User: What is the target, and what is its binding site like?

Reply: It is 4a-hydroxytetrahydrobiopterin dehydratase from Bacillaceae. The site is a mostly helical surface, rich in acidic and aromatic residues, that includes the C-terminus. All structures and binding outcomes here are computed predictions, with no measurement behind them.

User: The target sequence is: MSDKHKTEDQYEMVPLSQKKLDEALKQSPEWQKVSEQWIAREYKFDNYLDGVYFAKEIGEYAEERQHHPSIKIDYKKVTIKISSWRAKGITELDIEMIKDFDSIYEQ

The starting nanobody is: EVQLVESGGGLVQPGGSLTLSCAASGFTLSYRSTAWYRQAPGKKRELVAGIEGNGGTNYDDSVKGRFTISRDNAKNSVYLQMNSLRAEDTAVYYCARRRYSDDGKASFVWGQGTLVTVSS

A model of the two together, with the target as the first chain:
């Protein structure tokens, strides 16, 4: 099967302005800016192993996209933090990926 | 988009066997709690068997010793082996996968169902 997602190397590395980032995050309201270059979300779980399994699914997806977030597991809480290092900010790739992260959690 | 597709239902005589399959597309089943439910005509959907992310299994008392749930991670599939089938096992069987986002309500993705009929 062909890969249906673009990888980081195929994206234009142009960071969103802060105004455009704010607008994009309206579509992903659980995600917050945690610095000029990074956005993050906390995900909560009923039990510890669901969080671990979620982190594995996120990691597999990130590997497919060749763009990797920070993943932190604190008991029943998983924090995902993402940035586009080459762009020194948040790109359209990041915005697309956080929607998919949310879908993994919600579906 | 996550989809669950059940298969393997059909008509079988009492005492017979069937294997139901639940294939997932979109995201994997390998670490998610997955269960088989069934619904007979005029009755509520009821839990039959479940398999947890860690591989632990559970069964309704009415099927213990006759039904076995299993998972094949390579095929992204969960199976229900049904042996010693009885007329009361006649139902539509549904595969269900638990969502990670649980707000205290039933949080499952459901398949379309596969009909099992046990009749002479």
């Amino acid at each position: 099967m062909s890969d249906k997602h673009k990888t980081e190397d195929q994206y234009e590395m142009v960071p969103l302005s802060q105004k455009k980032l704010d607008e994009a995050l309206k579509q992903s309201p659980e995600w917050q800016k945690v610095s000029e270059q990074w956005i993050a979300r906390e995900y909560k779980f009923d039990n510890y192993l669901d969080g671990v399994y979620f982190a594995k699914e996120i990691g597999e997806y990130a590997e497919e996209r060749q763009h990797h977030p920070s993943i932190k597991i604190d008991y029943k809480k998983v924090t995902i933090k993402i940035s586009s290092w080459r762009a020194k900010g948040i790109t359209e790739l990041d915005i697309e990926m956080i929607k998919d992260f949310d879908s993994i959690y919600e579906q | 988009e996550v989809q669950l597709v059940e298969s393997g239902g059909g008509l079988v005589q009492p005492g017979g066997s069937l294997t139901l399959s639940c294939a997932a597309s979109g995201f994997t089943l390998s670490y998610r709690s997955t269960a088989w439910y069934r619904q007979a005509p005029g009755k509520k959907r009821e839990l039959v068997a479940g398999i947890e992310g860690n591989g632990g299994t559970n069964y309704d008392d009415s099927v213990k010793g006759r039904f076995t749930i299993s998972r094949d991670n390579a095929k992204n599939s969960v199976y229900l082996q049904m042996n010693s089938l009885r007329a009361e096992d006649t139902a539509v069987y549904y595969c269900a996968r638990r969502r990670y986002s649980d707000d205290g309500k039933a949080s499952f993705v459901w398949g379309q169902g596969t009909l099992v009929t046990v009749s002479s």

How do they meet?

Reply: I number each chain sequentially, without an antibody scheme. In the binder's CDR3, Tyr100 nestles among target Phe45, Asp50, Tyr53, Phe54, Glu57 and Tyr105, while Arg98 pairs with target Asp50. In CDR1, Arg32 forms a salt bridge with target Glu57.

User: Call the best design so far the parent. What does the binder substitution Glu52Asp do?

Reply: Glu52, in CDR2, has no stable target contact. Predicted binding is essentially unchanged, so the parent stays. The shorter acid finds no partner either.

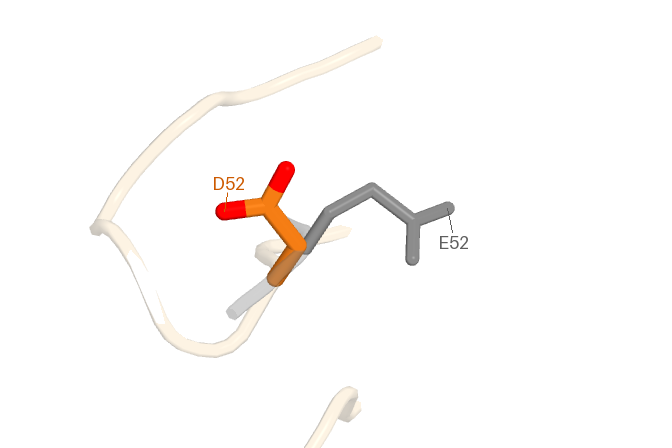
Glu52Asp is shown with the old side chain gray and the new orange; target residues, blue in other close-ups, are too distant to appear. These views use one predicted model apiece and draw its polar contacts as dashes; the text follows the consensus of the predictions, so the two can differ.

User: And Thr28Ser/Asn54Ser/Ser101Ala?

Reply: Thr28 in CDR1 grazes target Glu57 and Glu60, while Asn54 in CDR2 and Ser101 in CDR3 hydrogen-bond through their backbones to target Tyr53 and Tyr105, respectively. This mutant comes out behind in the prediction. It has no reliable pose, leaving the cause unclear.

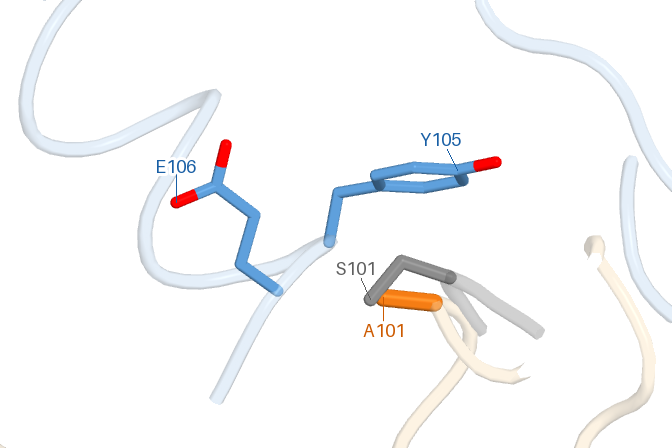
Ser101Ala is shown beside target Tyr105 and Glu106.

User: What about Phe27Ile/Thr28Asn/Arg32Ile in CDR1?

Reply: Phe27 rests on target Ile104, and Thr28 makes only glancing contact. Arg32 has its salt bridge and hydrogen-bonds to the target backbone at Ile104 and Gln107. Predicted affinity decreases sharply, with no dependable pose. Isoleucine cannot make arginine's polar bonds, a plausible but unisolated cause.

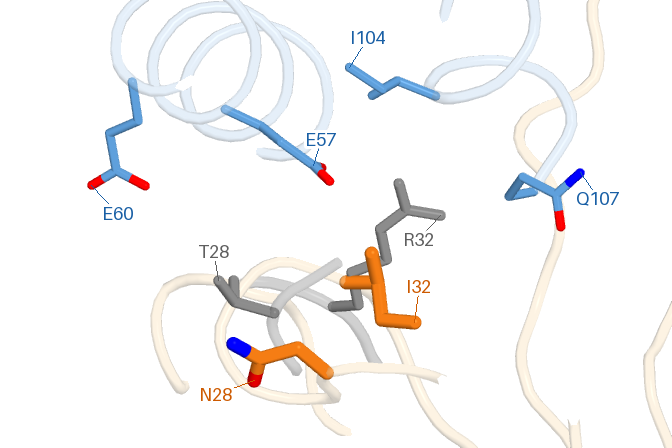
Arg32Ile and Thr28Asn appear with target Glu57, Glu60, Ile104 and Gln107.

User: How does Thr28His fare?

Reply: Thr28 only brushes target Glu57 and Glu60. The substitution is predicted to improve binding and is kept. Histidine has no steady partner, binder Tyr31 trades target Tyr53 for Glu57, and binder Phe27 leaves target Ile104. These changes do not clearly explain the gain.

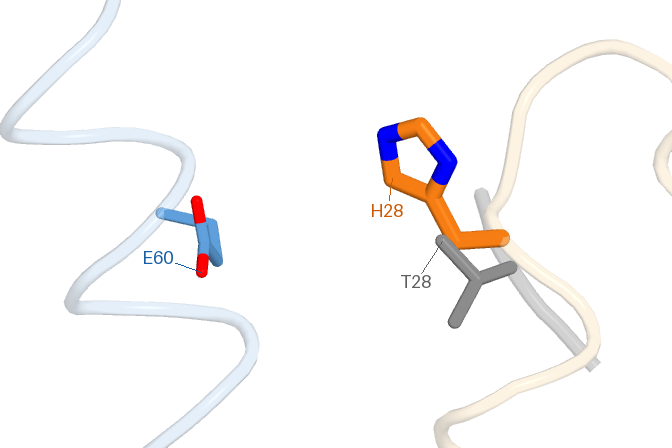
Thr28His is shown near target Glu60.

User: What of Ser33Thr/Arg99Asn/Asp102Ser?

Reply: Ser33 has no stable contact, Arg99 touches target Glu106 and Gln107, and Asp102 sits near the like-charged target Asp46. The predicted effect is positive, making this the parent. Asn99 preserves arginine's contacts and Thr33 stays free. Ser102 lies against target Phe45 and makes a backbone hydrogen bond to target Tyr105. Relief of charge repulsion may contribute, though the substitutions are not separated.

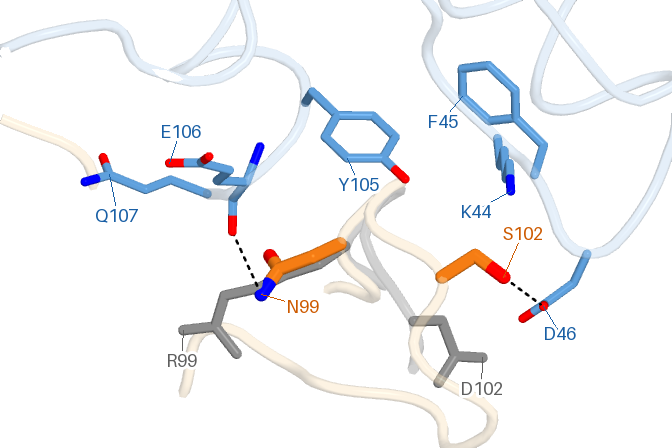
Asp102Ser and Arg99Asn appear with target Phe45, Asp46, Tyr105, Glu106 and Gln107.

User: And Tyr31Ile/Asn58Tyr/Ser101Ala?

Reply: Tyr31 leans on target Tyr53 and Lys56, Asn58 in CDR2 is unengaged, and Ser101 holds target Tyr105. The mutant is predicted to impair binding severely. Ile31 retains only target Tyr53, Tyr58 finds no partner, and Ala101 keeps serine's contacts. Losing the lysine contact might matter, but no single substitution can be blamed.

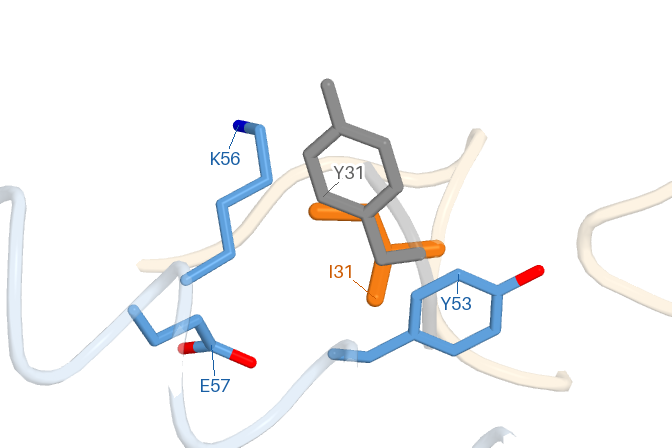
Tyr31Ile is shown with target Tyr53, Lys56 and Glu57.

User: What happens with Tyr31Gln/Asn99Glu/Tyr100Thr/Ser101Arg?

Reply: Tyr31 touches target Tyr53 and Lys56, Asn99 and Ser101 line the target's C-terminal stretch, and Tyr100 occupies its aromatic pocket. Predicted affinity decreases greatly, and no convincing pose emerges. Threonine probably leaves the pocket underfilled, although the other substitutions may also hurt.

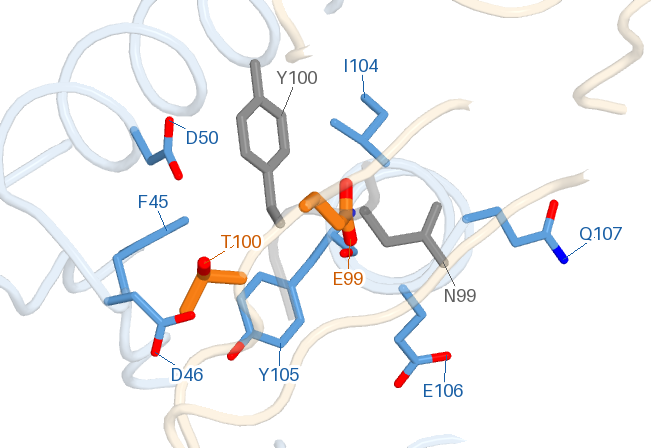
Tyr100Thr and Asn99Glu are overlaid on the parent's pose near target Phe45, Asp50, Tyr105 and Glu106.

User: And Asn99Gln/Ser101Ala/Ser102Thr?

Reply: These CDR3 residues touch target Phe45 and Tyr105 through Gln107. The predicted effect is negative. Gln99 and Ala101 preserve the existing contacts, but Thr102 loses the backbone bond to target Tyr105 and meets target Asp46. Its branched side chain may nudge the loop.

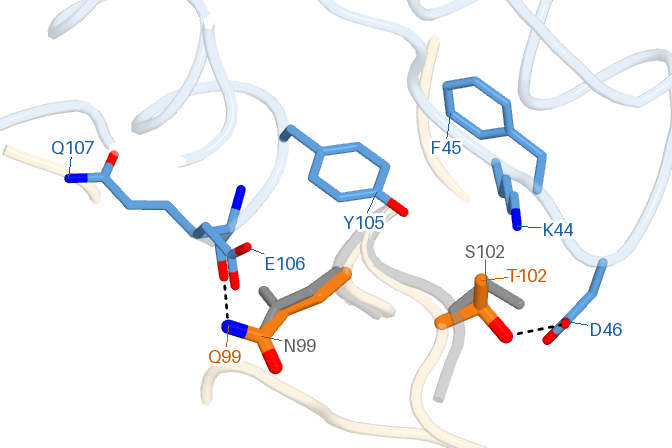
Ser102Thr and Asn99Gln appear with target Phe45, Asp46, Tyr105, Glu106 and Gln107.

User: How about His28Asp/Tyr31Ile/Ser101Ala/Ala106Gly?

Reply: His28 skims target Glu57, Tyr31 meets target Tyr53 and Lys56, Ser101 holds target Tyr105, and Ala106 in CDR3 is free. This mutant comes out ahead in the prediction and becomes the parent. Asp28 grazes target Lys56, Ile31 contacts target Tyr53 and Glu57, and Ala101 keeps the backbone bond, which needs no hydroxyl. Tyr31Ile/Ser101Ala also appeared in a losing mutant, so the accompanying substitutions seem to matter.

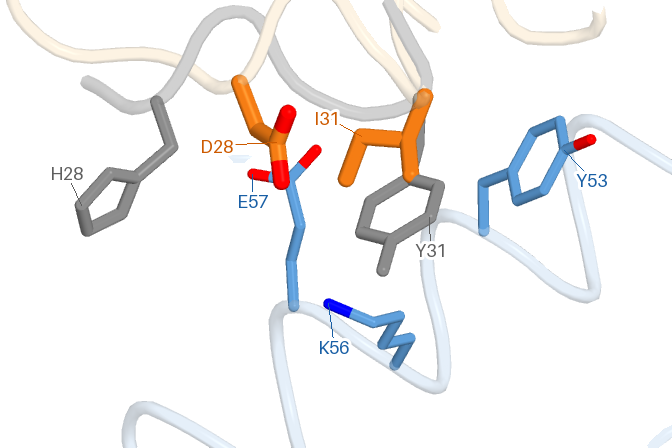
Tyr31Ile and His28Asp are shown with target Tyr53, Lys56 and Glu57.

User: What does Glu52Asp/Asn54Leu/Ser107Gly do?

Reply: Glu52 and CDR3's Ser107 lack stable contacts, and Asn54 now only brushes target Tyr53. The combination is predicted to boost binding and is carried forward. The pose shifts, laying Leu54 across target Glu60, Glu63 and Glu64, probably against their hydrocarbon stems. Asp52 touches target Glu60 despite their like charges.

In CDR1, Asp28 and Ser30 reach target Lys4, and Ile31 moves to target Tyr61. Together, these contacts may outweigh Arg98's lost salt bridge to target Asp50.

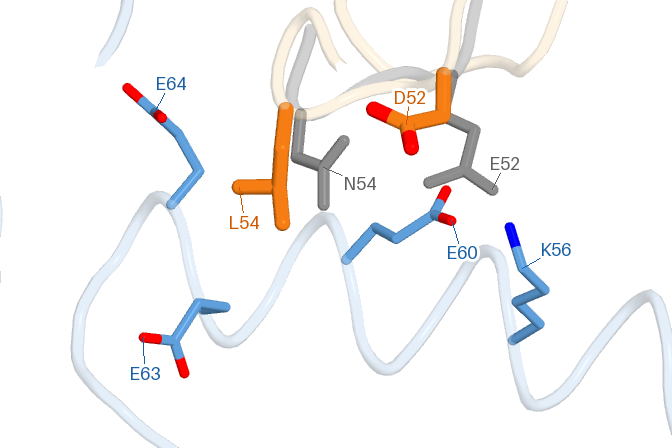
Asn54Leu and Glu52Asp appear with target Lys56, Glu60, Glu63 and Glu64, the old binder overlaid on the new pose.

User: And Asp28Thr/Thr33Ser/Asp52Glu/Leu54Asn?

Reply: Asp28 forms a salt bridge with target Lys4, Thr33's backbone bonds to target Glu57, and Asp52 and Leu54 meet the target glutamates around Glu60. The mutant comes out far behind in the prediction. Thr28 loses the bridge and Asn54 scarcely reaches the glutamates. Glu52's new pairing with target Lys56 apparently cannot compensate.

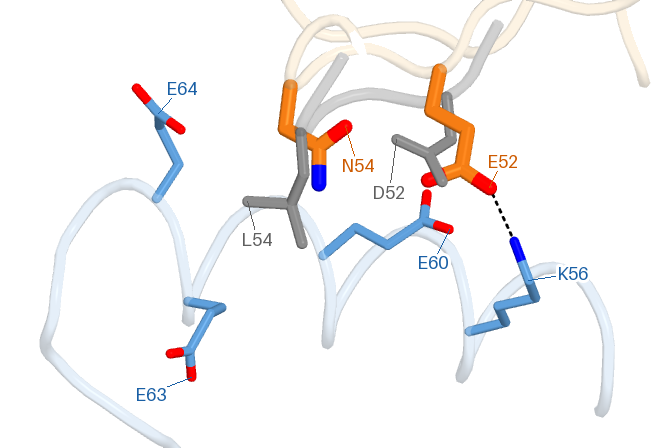
Leu54Asn and Asp52Glu are shown with target Lys56, Glu60, Glu63 and Glu64.

User: What about Arg98Trp?

Reply: Arg98 now rests against target Tyr53. The substitution is predicted to diminish binding greatly. The binder adopts a different pose, with Trp98 on target Met13, suggesting that the parent's arrangement cannot accommodate the rigid ring or needs the positive charge.

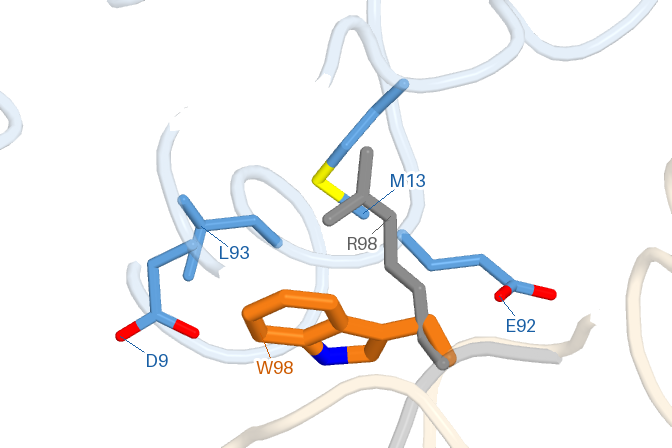
Arg98Trp appears with target Asp9, Met13, Glu92 and Leu93, the old binder overlaid on the new pose.

User: And Ile31Tyr alone?

Reply: Ile31 sits against target Tyr61, Asp100 and Ile104. Predicted affinity decreases. Tyrosine contacts target Tyr53 instead, and binder Ser30 and Arg32 lose some packing. In this parent, a compact aliphatic side chain seems to fit better than a long aromatic one.

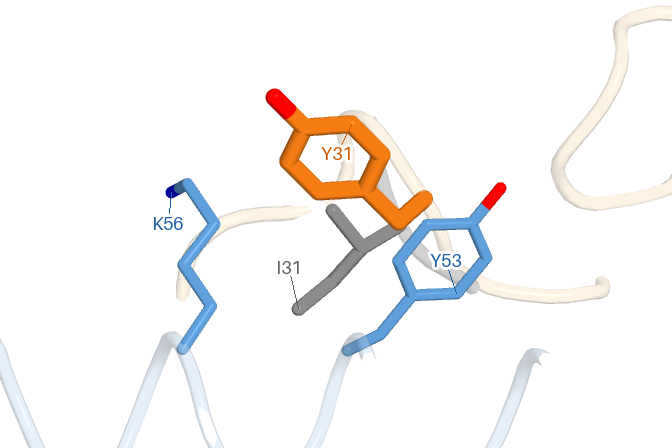
Ile31Tyr appears with target Tyr53 and Lys56, the old binder overlaid on the new pose.

User: How does Leu54Phe fare?

Reply: Leu54 spans target Glu60, Glu63 and Glu64. The predicted effect is strongly negative. The ring misses target Glu63, and binder Tyr100 loses its contact with target Asp50 and its bond to the backbone of target Phe54. Shape therefore seems to matter beyond hydrophobicity.

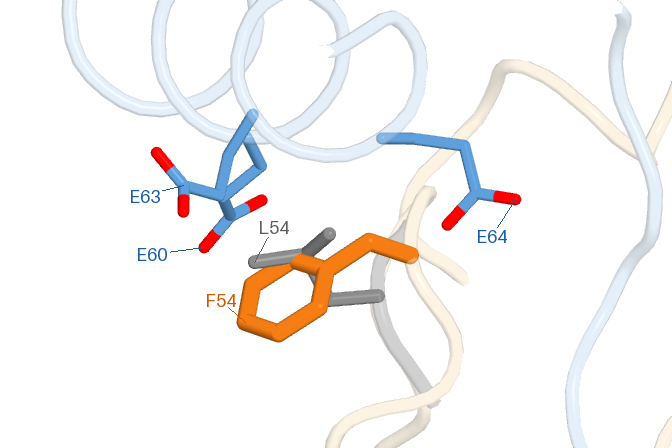
Leu54Phe is shown with target Glu60, Glu63 and Glu64.

User: And Phe27Tyr?

Reply: Phe27 just grazes target Gln107. Adding the hydroxyl is predicted to impair binding markedly. Tyr27 makes the same faint contact, but Ser30 leaves target Lys4 and Tyr100 loses its bond to target Phe54. The effect may be indirect, through the shape of CDR1.

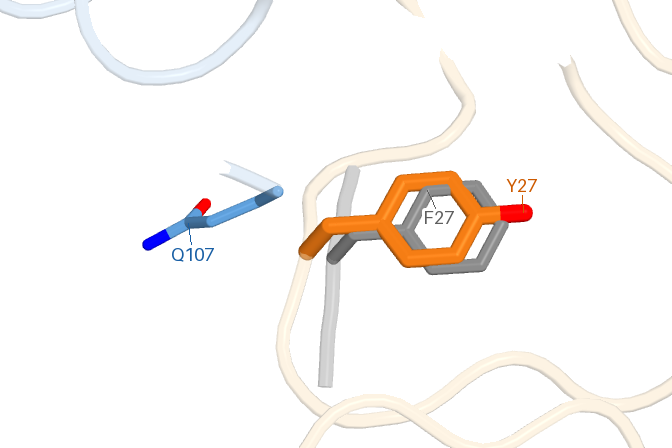
Phe27Tyr is shown beside target Gln107.

User: What of Asp28Ser/Ser30Arg/Ile31Tyr/Leu54Asp?

Reply: Asp28 and Ser30 hold target Lys4, Ile31 sits by target Tyr61, and Leu54 covers the target's glutamates. Predicted affinity decreases steeply. In a shifted pose, Arg30 and Tyr31 bond to target Glu64, but the target Lys4 contacts vanish and Asp54 faces target Glu60. Repulsion and the lost bridge plausibly outweigh the new bonds.

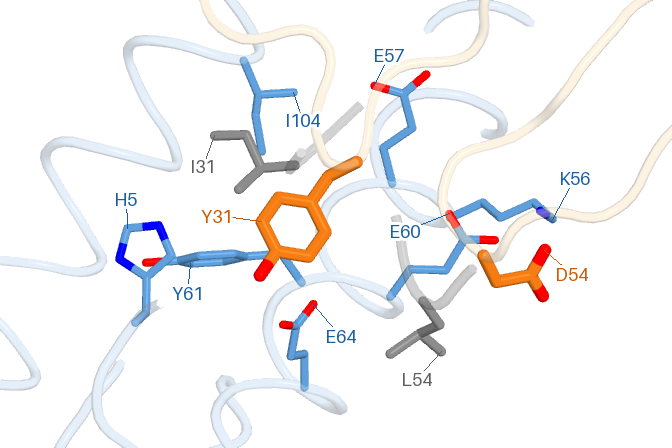
Ile31Tyr and Leu54Asp appear with target Lys56, Glu60, Tyr61 and Glu64.

User: And Asp28Asn/Ser30Thr/Leu54Ile/Tyr100Thr?

Reply: Asp28 and Ser30 touch target Lys4, Leu54 lies on the glutamates, and Tyr100 fills its pocket, hydrogen-bonding to target Tyr53, Phe54 and Glu57. This mutant comes out far behind in the prediction, without a trustworthy pose. Both mutants containing Tyr100Thr fare badly, consistent with an anchoring role, though neither isolates it.

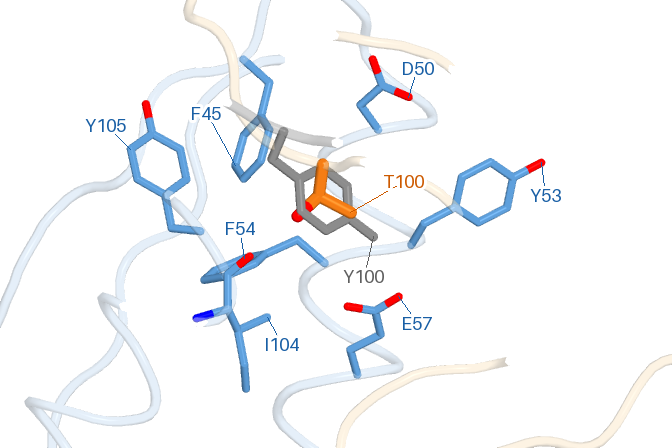
Tyr100Thr is shown among target Phe45, Tyr53, Phe54, Glu57 and Tyr105.

User: What does Asp28Glu/Ile31Tyr/Thr33Lys/Arg97Ala do?

Reply: Asp28, Ile31 and Thr33 engage target Lys4, Tyr61 and Glu57, respectively, while CDR3's Arg97 bonds to the backbone of target Gln107. The mutant is predicted to diminish binding severely and cannot be placed reliably. Ile31Tyr is unfavorable alone, and removing arginine's bond may add to the cost.

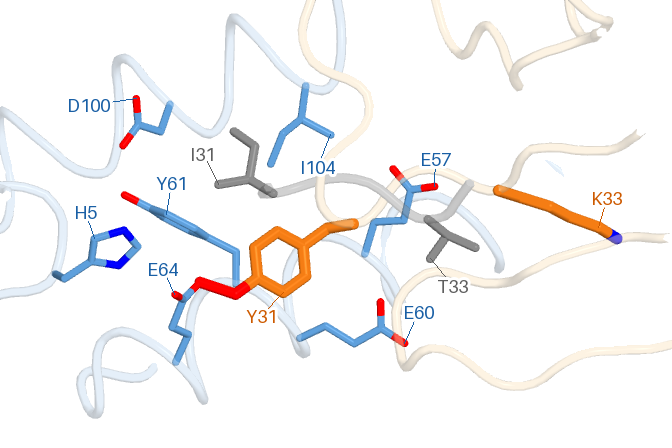
Ile31Tyr and Thr33Lys appear with target Glu57, Glu60, Tyr61 and Ile104.

User: How about Ser30Trp/Arg32Val/Thr33Tyr/Arg98Tyr?

Reply: Ser30 touches target Lys4, Arg32 and Thr33 bond to target Glu57, and Arg98 rests on target Tyr53. The predicted effect is heavily negative, and the pose is uncertain. Added bulk and the loss of positive charge facing an acidic surface are both possible causes.

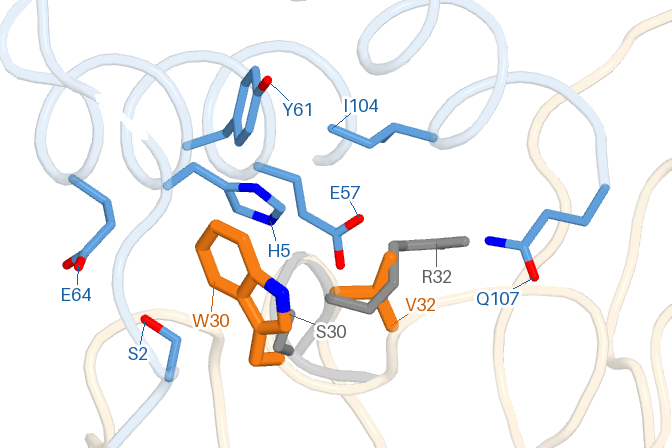
Arg32Val and Ser30Trp appear with target His5, Glu57, Tyr61 and Ile104.

User: Which design is best overall?

Reply: The parent carrying Thr28Asp/Tyr31Ile/Ser33Thr/Glu52Asp/Asn54Leu/Arg99Asn/Ser101Ala/Asp102Ser/Ala106Gly/Ser107Gly comes out far ahead of the start in the prediction, with a confidently modelled interface.

Its sequence is: EVQLVESGGGLVQPGGSLTLSCAASGFDLSIRTTAWYRQAPGKKRELVAGIDGLGGTNYDDSVKGRFTISRDNAKNSVYLQMNSLRAEDTAVYYCARRNYASDGKGGFVWGQGTLVTVSS

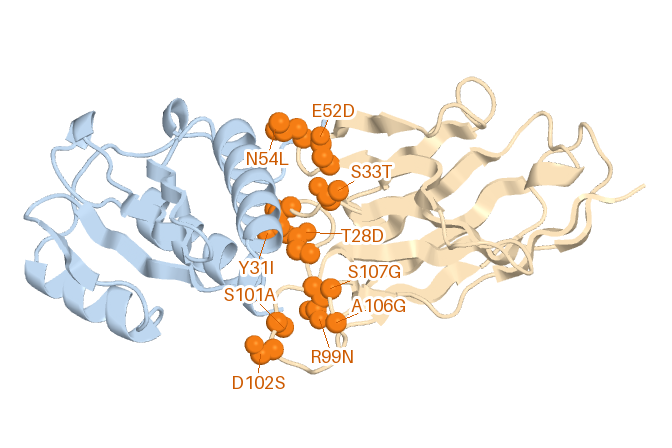
The final complex shows the target in pale blue and the binder in pale orange, with side chains changed from the start as orange spheres.

User: What does this target want from a binder?

Reply: The predictions favor a binder with Tyr100 in the aromatic pocket, Arg32 paired with target Glu57, Arg97 at the target's C-terminus and Arg98 against target Tyr53. Around that core, they favor aliphatic side chains, with Ile31 against target Tyr61 and Ile104 and Leu54 across the target's glutamates, plus an acid at binder position 28 for target Lys4. Single substitutions support Phe27, Ile31, Leu54 and Arg98, while the other preferences are inferred from contacts and combined substitutions.

They disfavor tyrosine at binder position 27 and, in the final pose, the aromatic replacements tried at 31, 54 and 98. More tentatively, they argue against shrinking Tyr100, removing Arg32, or placing acids at binder positions 54 and 102, beside the target's own negative charges.